Biochemist: The target is a putative FlgJ-like protein from Legionella, possibly just one domain of it: MNTGCNSITPHPQLLEVLFACRQRSARVFNDVLGLHDVDHLAIGFVSPQQQLLILSSTPALEFNLFSRHLWRFDQSYSLTWITKQGFAGWQSLYHPACYHELFYYKQLKTHYRRGHSLAVANKHQPLVFSYASHKDTETGDISRDLGKMGYYCAQLLQPLVEPLGF

The starting design is an 87-residue minibinder: MARLPDESLEEFVERILRSAERALDSGNPEEFFSRHASFFEGGDESEEEFRRRFRDWSDDDRRDRIRRFARRLENILDWLRKQEREA

Predicted complex (target, then binder):
């Protein structure tokens, strides 16, 4: 559960930005979608005040997580996990208390058979890349390639979040 | 679409771009879209919906779509090459 002074919180405009930037974000994500069978890419930006904004190729996914307060049980949004700069499958990141709800909204409802999250830093700014595929046959070590795809998109999308302090 | 064993991301993107070039020069645009369908699935339009609309396109429209796709992949390819030079 993501609580306390070492946790991140959603920026008050997270849900608004998610949809307001949908078309501009999609133009960037479309440069990389399809590579490695990736059907979904979302980028979480963490501000110096430990607030979160997200730009997503599937905004409905994040809308469900944040409007239903399920994000608190998704370890990919815990500051502890993000600062470890890890790479992990989504199911390993679902807190047991809300595992079935997270699985439903992130994978069953979306038809994403596999999901992975990758935490990185960009000049000391924490970033969380979230990837998913409709296929479940992903194999091999592709985390470096996913990182490059995420960084490419993040550097183009950064100007959309900078006015809000990100 | 998965990359080949030992293929870098740059080499992977280059291979897809070469496939697009071949389709534009002398290939079959329909075969190109079939081979690379994962790049056209998503958003508001499924692969099947895209294929139905695609069948009604002129040859010029099909080729223009391949050119637009190639330009998008060139964006990340150029970025990848720049990152390599700065490494």
């Amino acid at each position: 559960m993501n609580t306390g002074c070492n946790s991140i919180t959603p920026h008050p405009q997270l849900l608004e930005v998610l949809f307001a930037c949908r078309q501009r974000s999609a133009r960037v994500f479309n440069d990389v979608l399809g590579l490695h069978d990736v059907d979904h890419l979302a980028i979480g930006f963490v501000s110096p005040q430990q607030q979160l904004l997200i730009l997503s190729s599937t905004p409905a996914l994040e809308f469900n997580l944040f409007s239903r307060h399920l994000w608190r049980f998704d370890q990919s949004y815990s500051l502890t996990w993000i600062t470890k700069q890890g790479f992990a499958g989504w199911q390993s990141l679902y807190h047991p208390a809300c595992y079935h709800e997270l699985f439903y909204y992130k994978q069953l409802k979306t038809h994403y058979r596999r999901g992975h999250s990758l935490a990185v830093a960009n000049k000391h700014q924490p970033l969380v890349f979230s990837y998913a595929s409709h296929k479940d046959t992903e194999t091999g070590d592709i985390s470096r390639d996913l990182g490059k795809m995420g960084y490419y998109c993040a550097q183009l999308l950064q100007p959309l979040v900078e006015p809000l302090g990100f | 679409m998965a990359r080949l064993p030992d293929e870098s991301l740059e080499e992977f993107v280059e291979r897809i771009l070469r496939s697009a070039e071949r389709a534009l020069d002398s290939g079959n645009p329909e075969e190109f879209f079939s081979r690379h369908a994962s790049f056209f699935e998503g958003g508001d339009e499924s692969e099947e919906e895209f294929r139905r609309r695609f069948r009604d396109w002129s040859d010029d429209d099909r080729r223009d779509r391949i050119r637009r796709f190639a330009r998008r992949l060139e964006n990340i390819l150029d970025w990848l090459r720049k990152q390599e030079r700065e490494a």

Where do they meet?

Structural biologist: The target offers a helical stretch, N30 to V32, a loop from L33 to D37, and a helix bearing D145, K148, M149, Y151, Y152 and Q155. Every structure and binding effect we discuss is computed, not measured.

Biochemist: In the first trial, does binding get better or worse with the binder edit S38->T?

Structural biologist: Most likely neither, by the prediction. In the binder's second helix, S38 only grazes target G34 and D37. Threonine keeps the hydroxyl and adds a methyl, but merely brushes those residues and K135. The starting design stays.

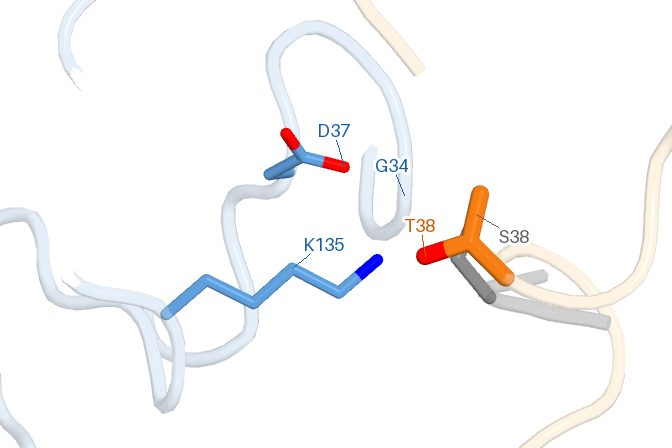
S38->T beside target G34, D37 and K135, with the old side chain gray, the new one orange and target residues blue. In every panel, a dashed line is a polar contact in that particular model; only those that persist from model to model count as bonds in the text.

Biochemist: Rate R3->S as positive, negative or null for affinity.

Structural biologist: Strongly negative, as predicted. From the binder's opening loop, R3 lies against target H36 and forms a salt bridge with D145. Serine has neither the reach nor the charge, which may explain why the variant finds no reliable placement.

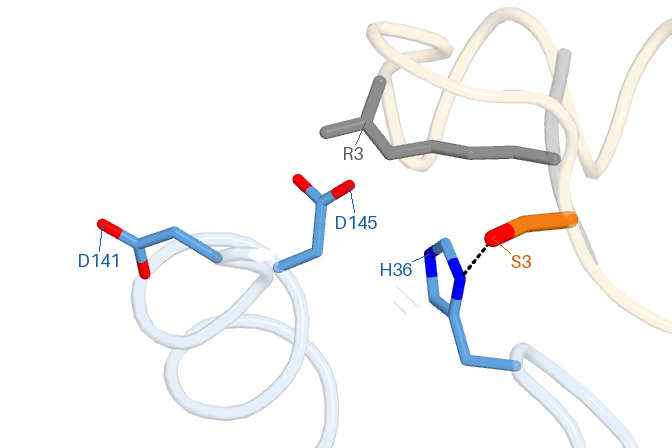
R3->S with target H36, D141 and D145.

Biochemist: F12->Y: keep or toss, binding-wise?

Structural biologist: Keep; predicted binding improves, and this becomes the best design so far. In the first helix, F12 rests on target L35 and H36. Tyrosine preserves that packing and adds a hydrogen bond to the H36 backbone, a plausible source of the gain. Elsewhere, binder N75 picks up contact with target D31, while binder M1 loses its hydrogen bonds to target G34, H36 and D37.

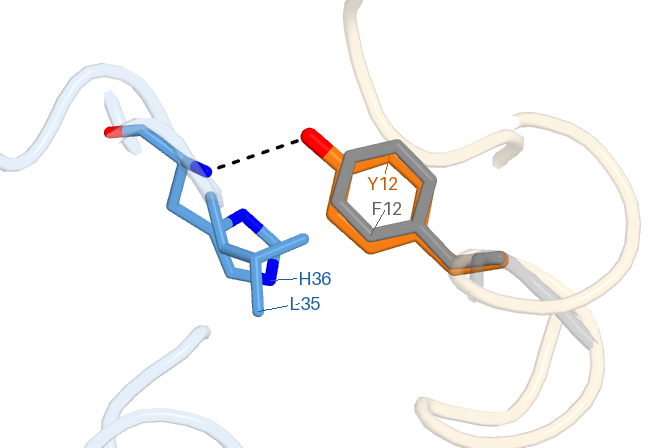
F12->Y with target L35 and H36.

Biochemist: How does S38->T look now that Y12 is in place?

Structural biologist: Unremarkable, with predicted binding about unchanged. Serine skims target G34, D37, D39 and K135, whereas threonine settles against G34 and D37 and hydrogen-bonds to K135. The closer contact brings no evident benefit, so S38 stays.

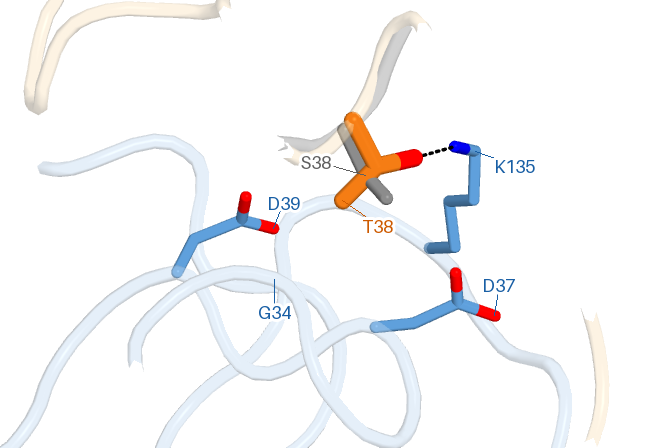
S38->T with target G34, D37, D39 and K135.

Biochemist: Does binding get worse or better with R72->Y?

Structural biologist: Much worse, the prediction says. R72, in the fourth helix, lies along target N30 and D31, and with tyrosine no dependable binding arrangement emerges. A flexible, positive side chain probably suits this polar, acidic patch better than a rigid, neutral ring.

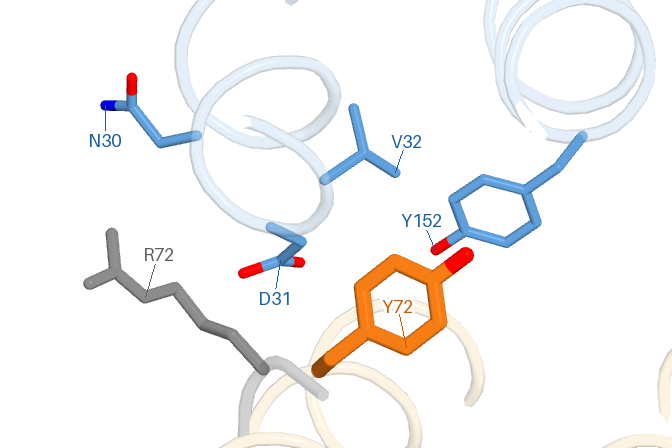
R72->Y with target N30, D31, V32 and Y152.

Biochemist: Is I76->A positive, negative or null?

Structural biologist: Negative, with a large predicted loss. I76, a turn further along, nestles against target V32, M149 and Y152. With alanine the binder shifts, position 76 meets target Q155 instead, and binder N75 loses its hold on target D31. A lone methyl seems too little for that hydrophobic patch.

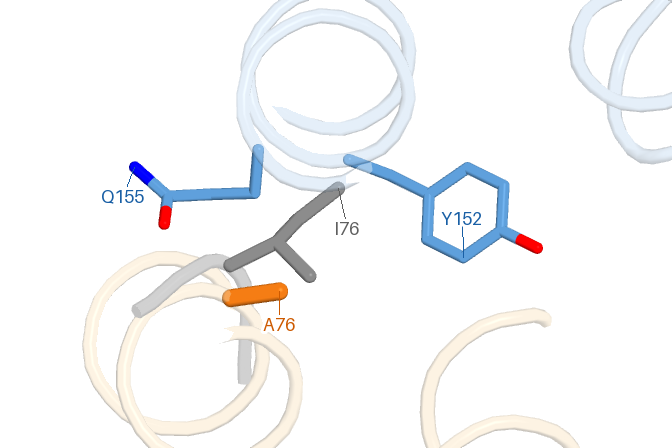
I76->A with target Y152 and Q155, the old binder laid onto the new pose.

Biochemist: Keep or toss N75->S?

Structural biologist: Toss; computed binding worsens sharply. N75, also in the fourth helix, packs against target D31 and hydrogen-bonds to it. With serine the binder moves, leaving only a glancing contact between that residue and target Q155. The shorter side chain may fail to hold the helix in position.

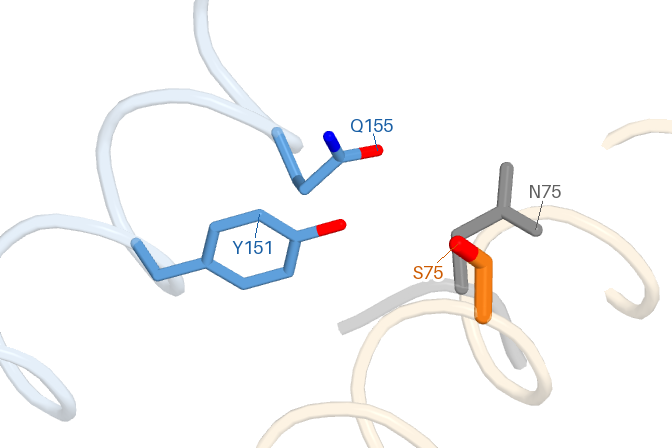
N75->S with target Y151 and Q155, the old binder laid onto the new pose.

Biochemist: How does L9->N look for binding?

Structural biologist: Very poor; predicted binding deteriorates badly. L9, in the first helix, leans on target D145 and K148, and the asparagine variant has no convincing docked position. Charged side chains also have nonpolar carbons, which leucine probably covers better than a polar amide can.

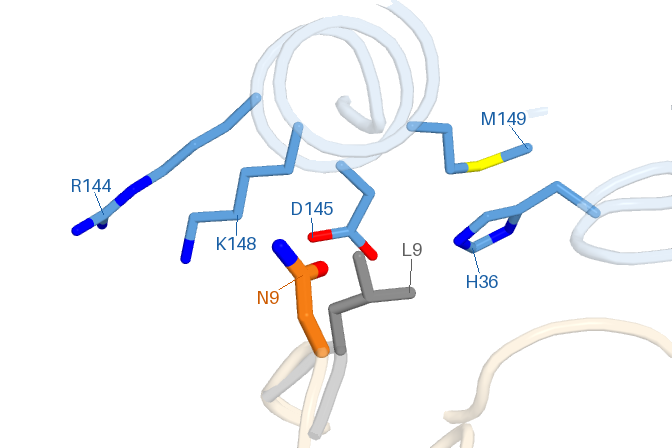
L9->N with target H36, R144, D145, K148 and M149, the variant laid onto the earlier design's pose.

Biochemist: Better or worse with W79->H?

Structural biologist: Worse, most likely, going by the prediction. From the fourth helix, W79 spans target Y151 and Y152. Histidine keeps only the Y152 contact, suggesting that its smaller, more polar ring cannot cover the pair.

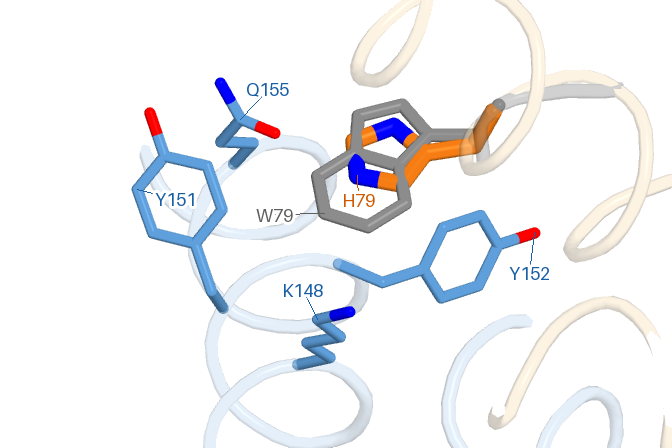
W79->H with target K148, Y151, Y152 and Q155.

Biochemist: Rate F39->L for affinity.

Structural biologist: Negative, as modelled. F39, in the second helix, sits against target G34 and L35. So does leucine, so the contacts alone don't explain the drop. A flat ring may fit better over the exposed backbone at that glycine.

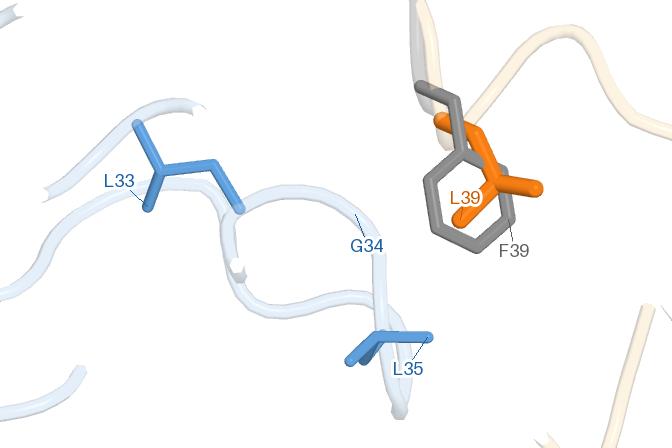
F39->L with target L33, G34 and L35.

Biochemist: W79->A: keep or toss?

Structural biologist: Toss; predicted binding falls steeply. Alanine removes the whole ring system that lies on target Y151 and Y152, and the binder has no trustworthy placement. Taken with the milder loss for histidine, this suggests that a broad aromatic surface matters here.

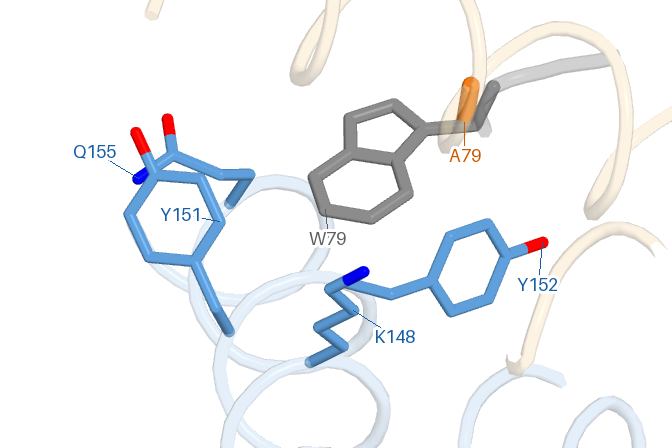
W79->A with target K148, Y151, Y152 and Q155.

Biochemist: How does I76->V look?

Structural biologist: Unremarkable; computed binding holds about level, and I76 stays. Valine keeps target Y152, gives up V32 and M149, and meets D31. Unlike alanine, it apparently retains enough bulk. Binder N75 also loses its contacts with target D31, so that hydrogen bond alone is unlikely to explain the earlier N75->S result.

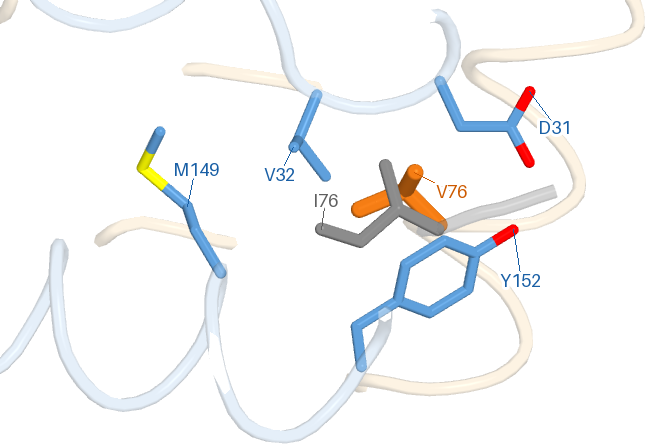
I76->V with target D31, V32, M149 and Y152.

Biochemist: With the F39->Y variant, does binding improve or decline?

Structural biologist: Most likely neither, according to the prediction. Tyrosine rests on target G34 and L35 just as phenylalanine does. Since leucine fares worse, the ring appears to be what counts, while the hydroxyl adds nothing apparent. F39 stays.

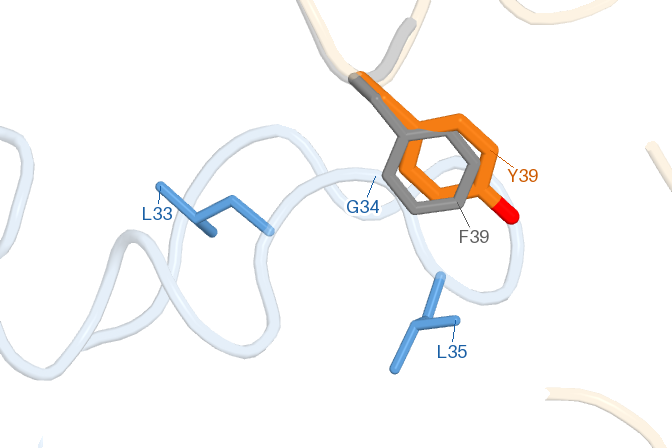
F39->Y with target L33, G34 and L35.

Biochemist: Positive, negative or null for F33->G?

Structural biologist: Positive, as predicted, and it joins Y12 in the best design so far. Binder position 33 is in the second helix, and neither phenylalanine nor glycine makes lasting contact with the target, so the contacts offer no explanation. Removing the ring might change how the binder's helices settle, but that is conjecture.

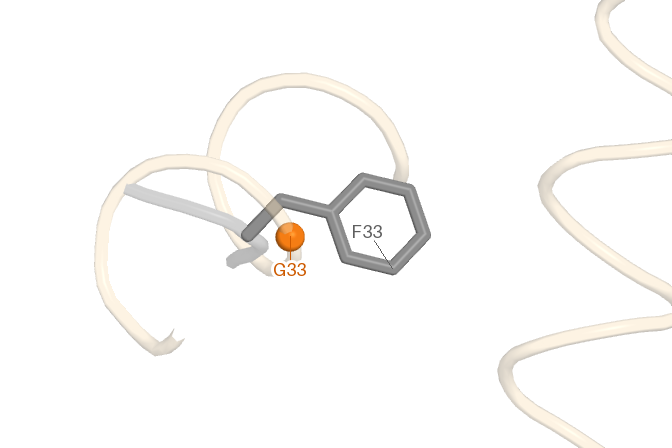
F33->G, with no target residue close enough to be drawn.

Biochemist: Keep or toss I16->F?

Structural biologist: Toss; modelled binding worsens greatly. I16, in the first helix, just brushes target L35, and phenylalanine has no consistent target contact. Binder W79 gains target Q155, but binder Y12 loses both its packing and its hydrogen bond with target H36. The larger ring may disturb the seating of Y12, a turn away.

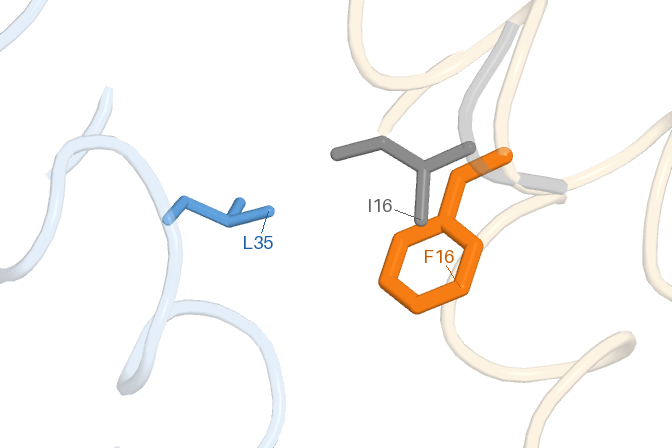
I16->F with target L35.

Biochemist: How does R72->T look for binding?

Structural biologist: Very poor, with a large predicted drop. Arginine covers target N30 and D31, while threonine reaches only D31. Binder N75 loses its hydrogen bond to target D31, although binder I76 and W79 gain contact with target D31 and Q155, respectively. With tyrosine also faring badly, arginine's combination of reach and charge seems important.

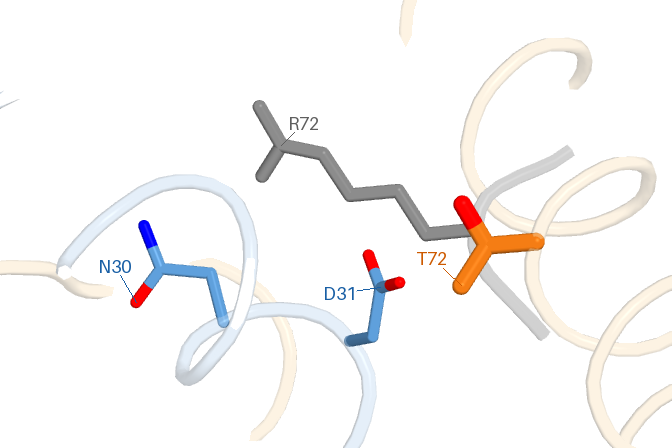
R72->T with target N30 and D31.

Biochemist: Is binding worse or better with I76->F?

Structural biologist: Most likely neither, as computed. In the best design so far, I76 packs only against target Y152. Phenylalanine extends to V32, L35, K148 and M149 as well, while binder N75 loses its hydrogen bond to target D31. The patch seems to accept several hydrophobic sizes above alanine without rewarding extra bulk, and I76 stays.

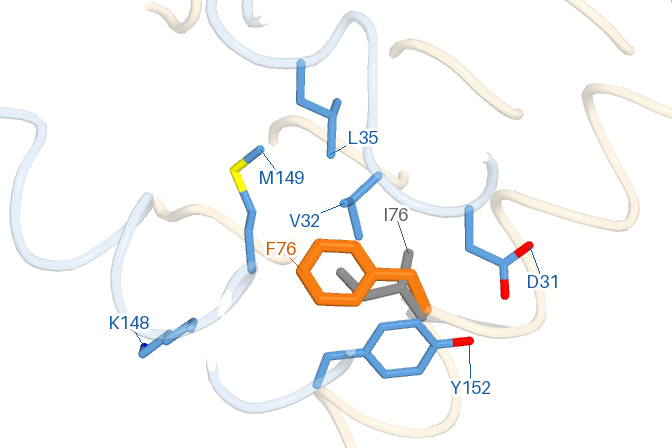
I76->F with target D31, V32, L35, K148, M149 and Y152.

Biochemist: Rate D56->G for affinity.

Structural biologist: Null, most likely, in the prediction. Neither aspartate nor glycine at this third-helix position keeps in touch with the target. Binder W79 gains contact with target Q155, to no apparent advantage, and the edit is not carried forward.

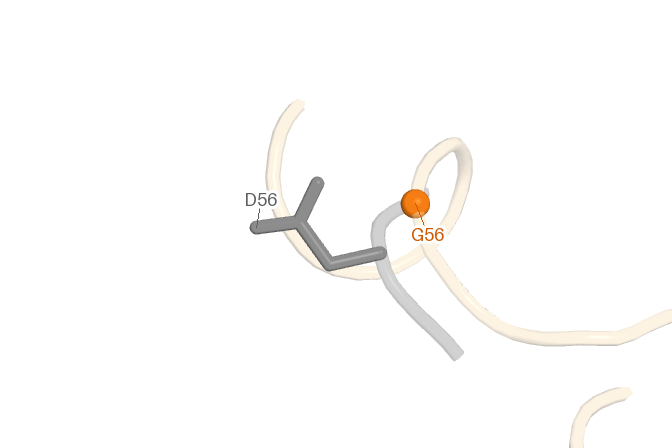
D56->G, with no target residue close enough to be drawn.

Biochemist: Which design is best overall?

Structural biologist: The one carrying F12->Y and F33->G, which is predicted to bind better than the start and has a confidently modelled interface: MARLPDESLEEYVERILRSAERALDSGNPEEFGSRHASFFEGGDESEEEFRRRFRDWSDDDRRDRIRRFARRLENILDWLRKQEREA

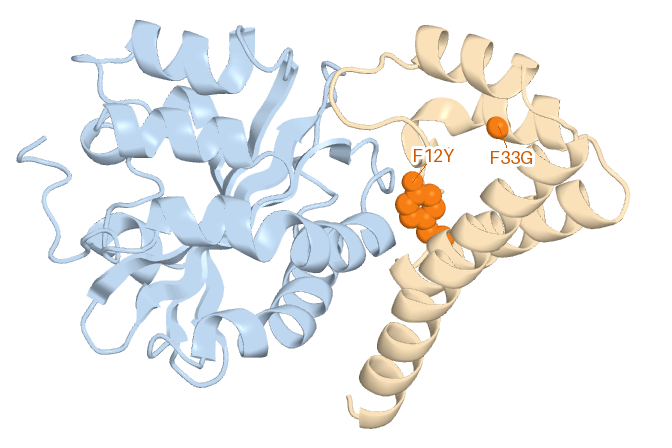
The whole final complex, with the target pale blue, the binder pale orange and the side chains that differ from the start as orange spheres.

Biochemist: So what does this target want from a binder?

Structural biologist: Along the target's loop, the predictions favor aromatic rings: tyrosine at binder position 12, packing on target L35 and H36 and hydrogen-bonding to the H36 backbone, and phenylalanine or tyrosine at 39, over target G34 and L35. Along the target helix spanning D145 to Q155, they favor arginine at binder position 3 to pair with D145, leucine at 9 against D145 and K148, and tryptophan at 79 across Y151 and Y152. Position 76 needs a hydrophobic side chain, with valine, isoleucine and phenylalanine all serving. By target N30 and D31, binder R72 and N75 are preferred. Glycine at binder position 33 is favored too, for reasons the interface doesn't reveal.

Binder V13 and L80 also pack on target L35 and K148, respectively, binder E47 forms a salt bridge with target K135, and binder E41 sits near the like-charged target D39, but no trial tests them.

The predictions argue against shrinking binder positions 3, 75 or 79, and against alanine at 76, asparagine at 9, leucine at 39, tyrosine or threonine at 72, and phenylalanine at 16. Nor do they reward contact for its own sake: threonine at 38 and phenylalanine at 76 both touch more of the target without improving predicted binding.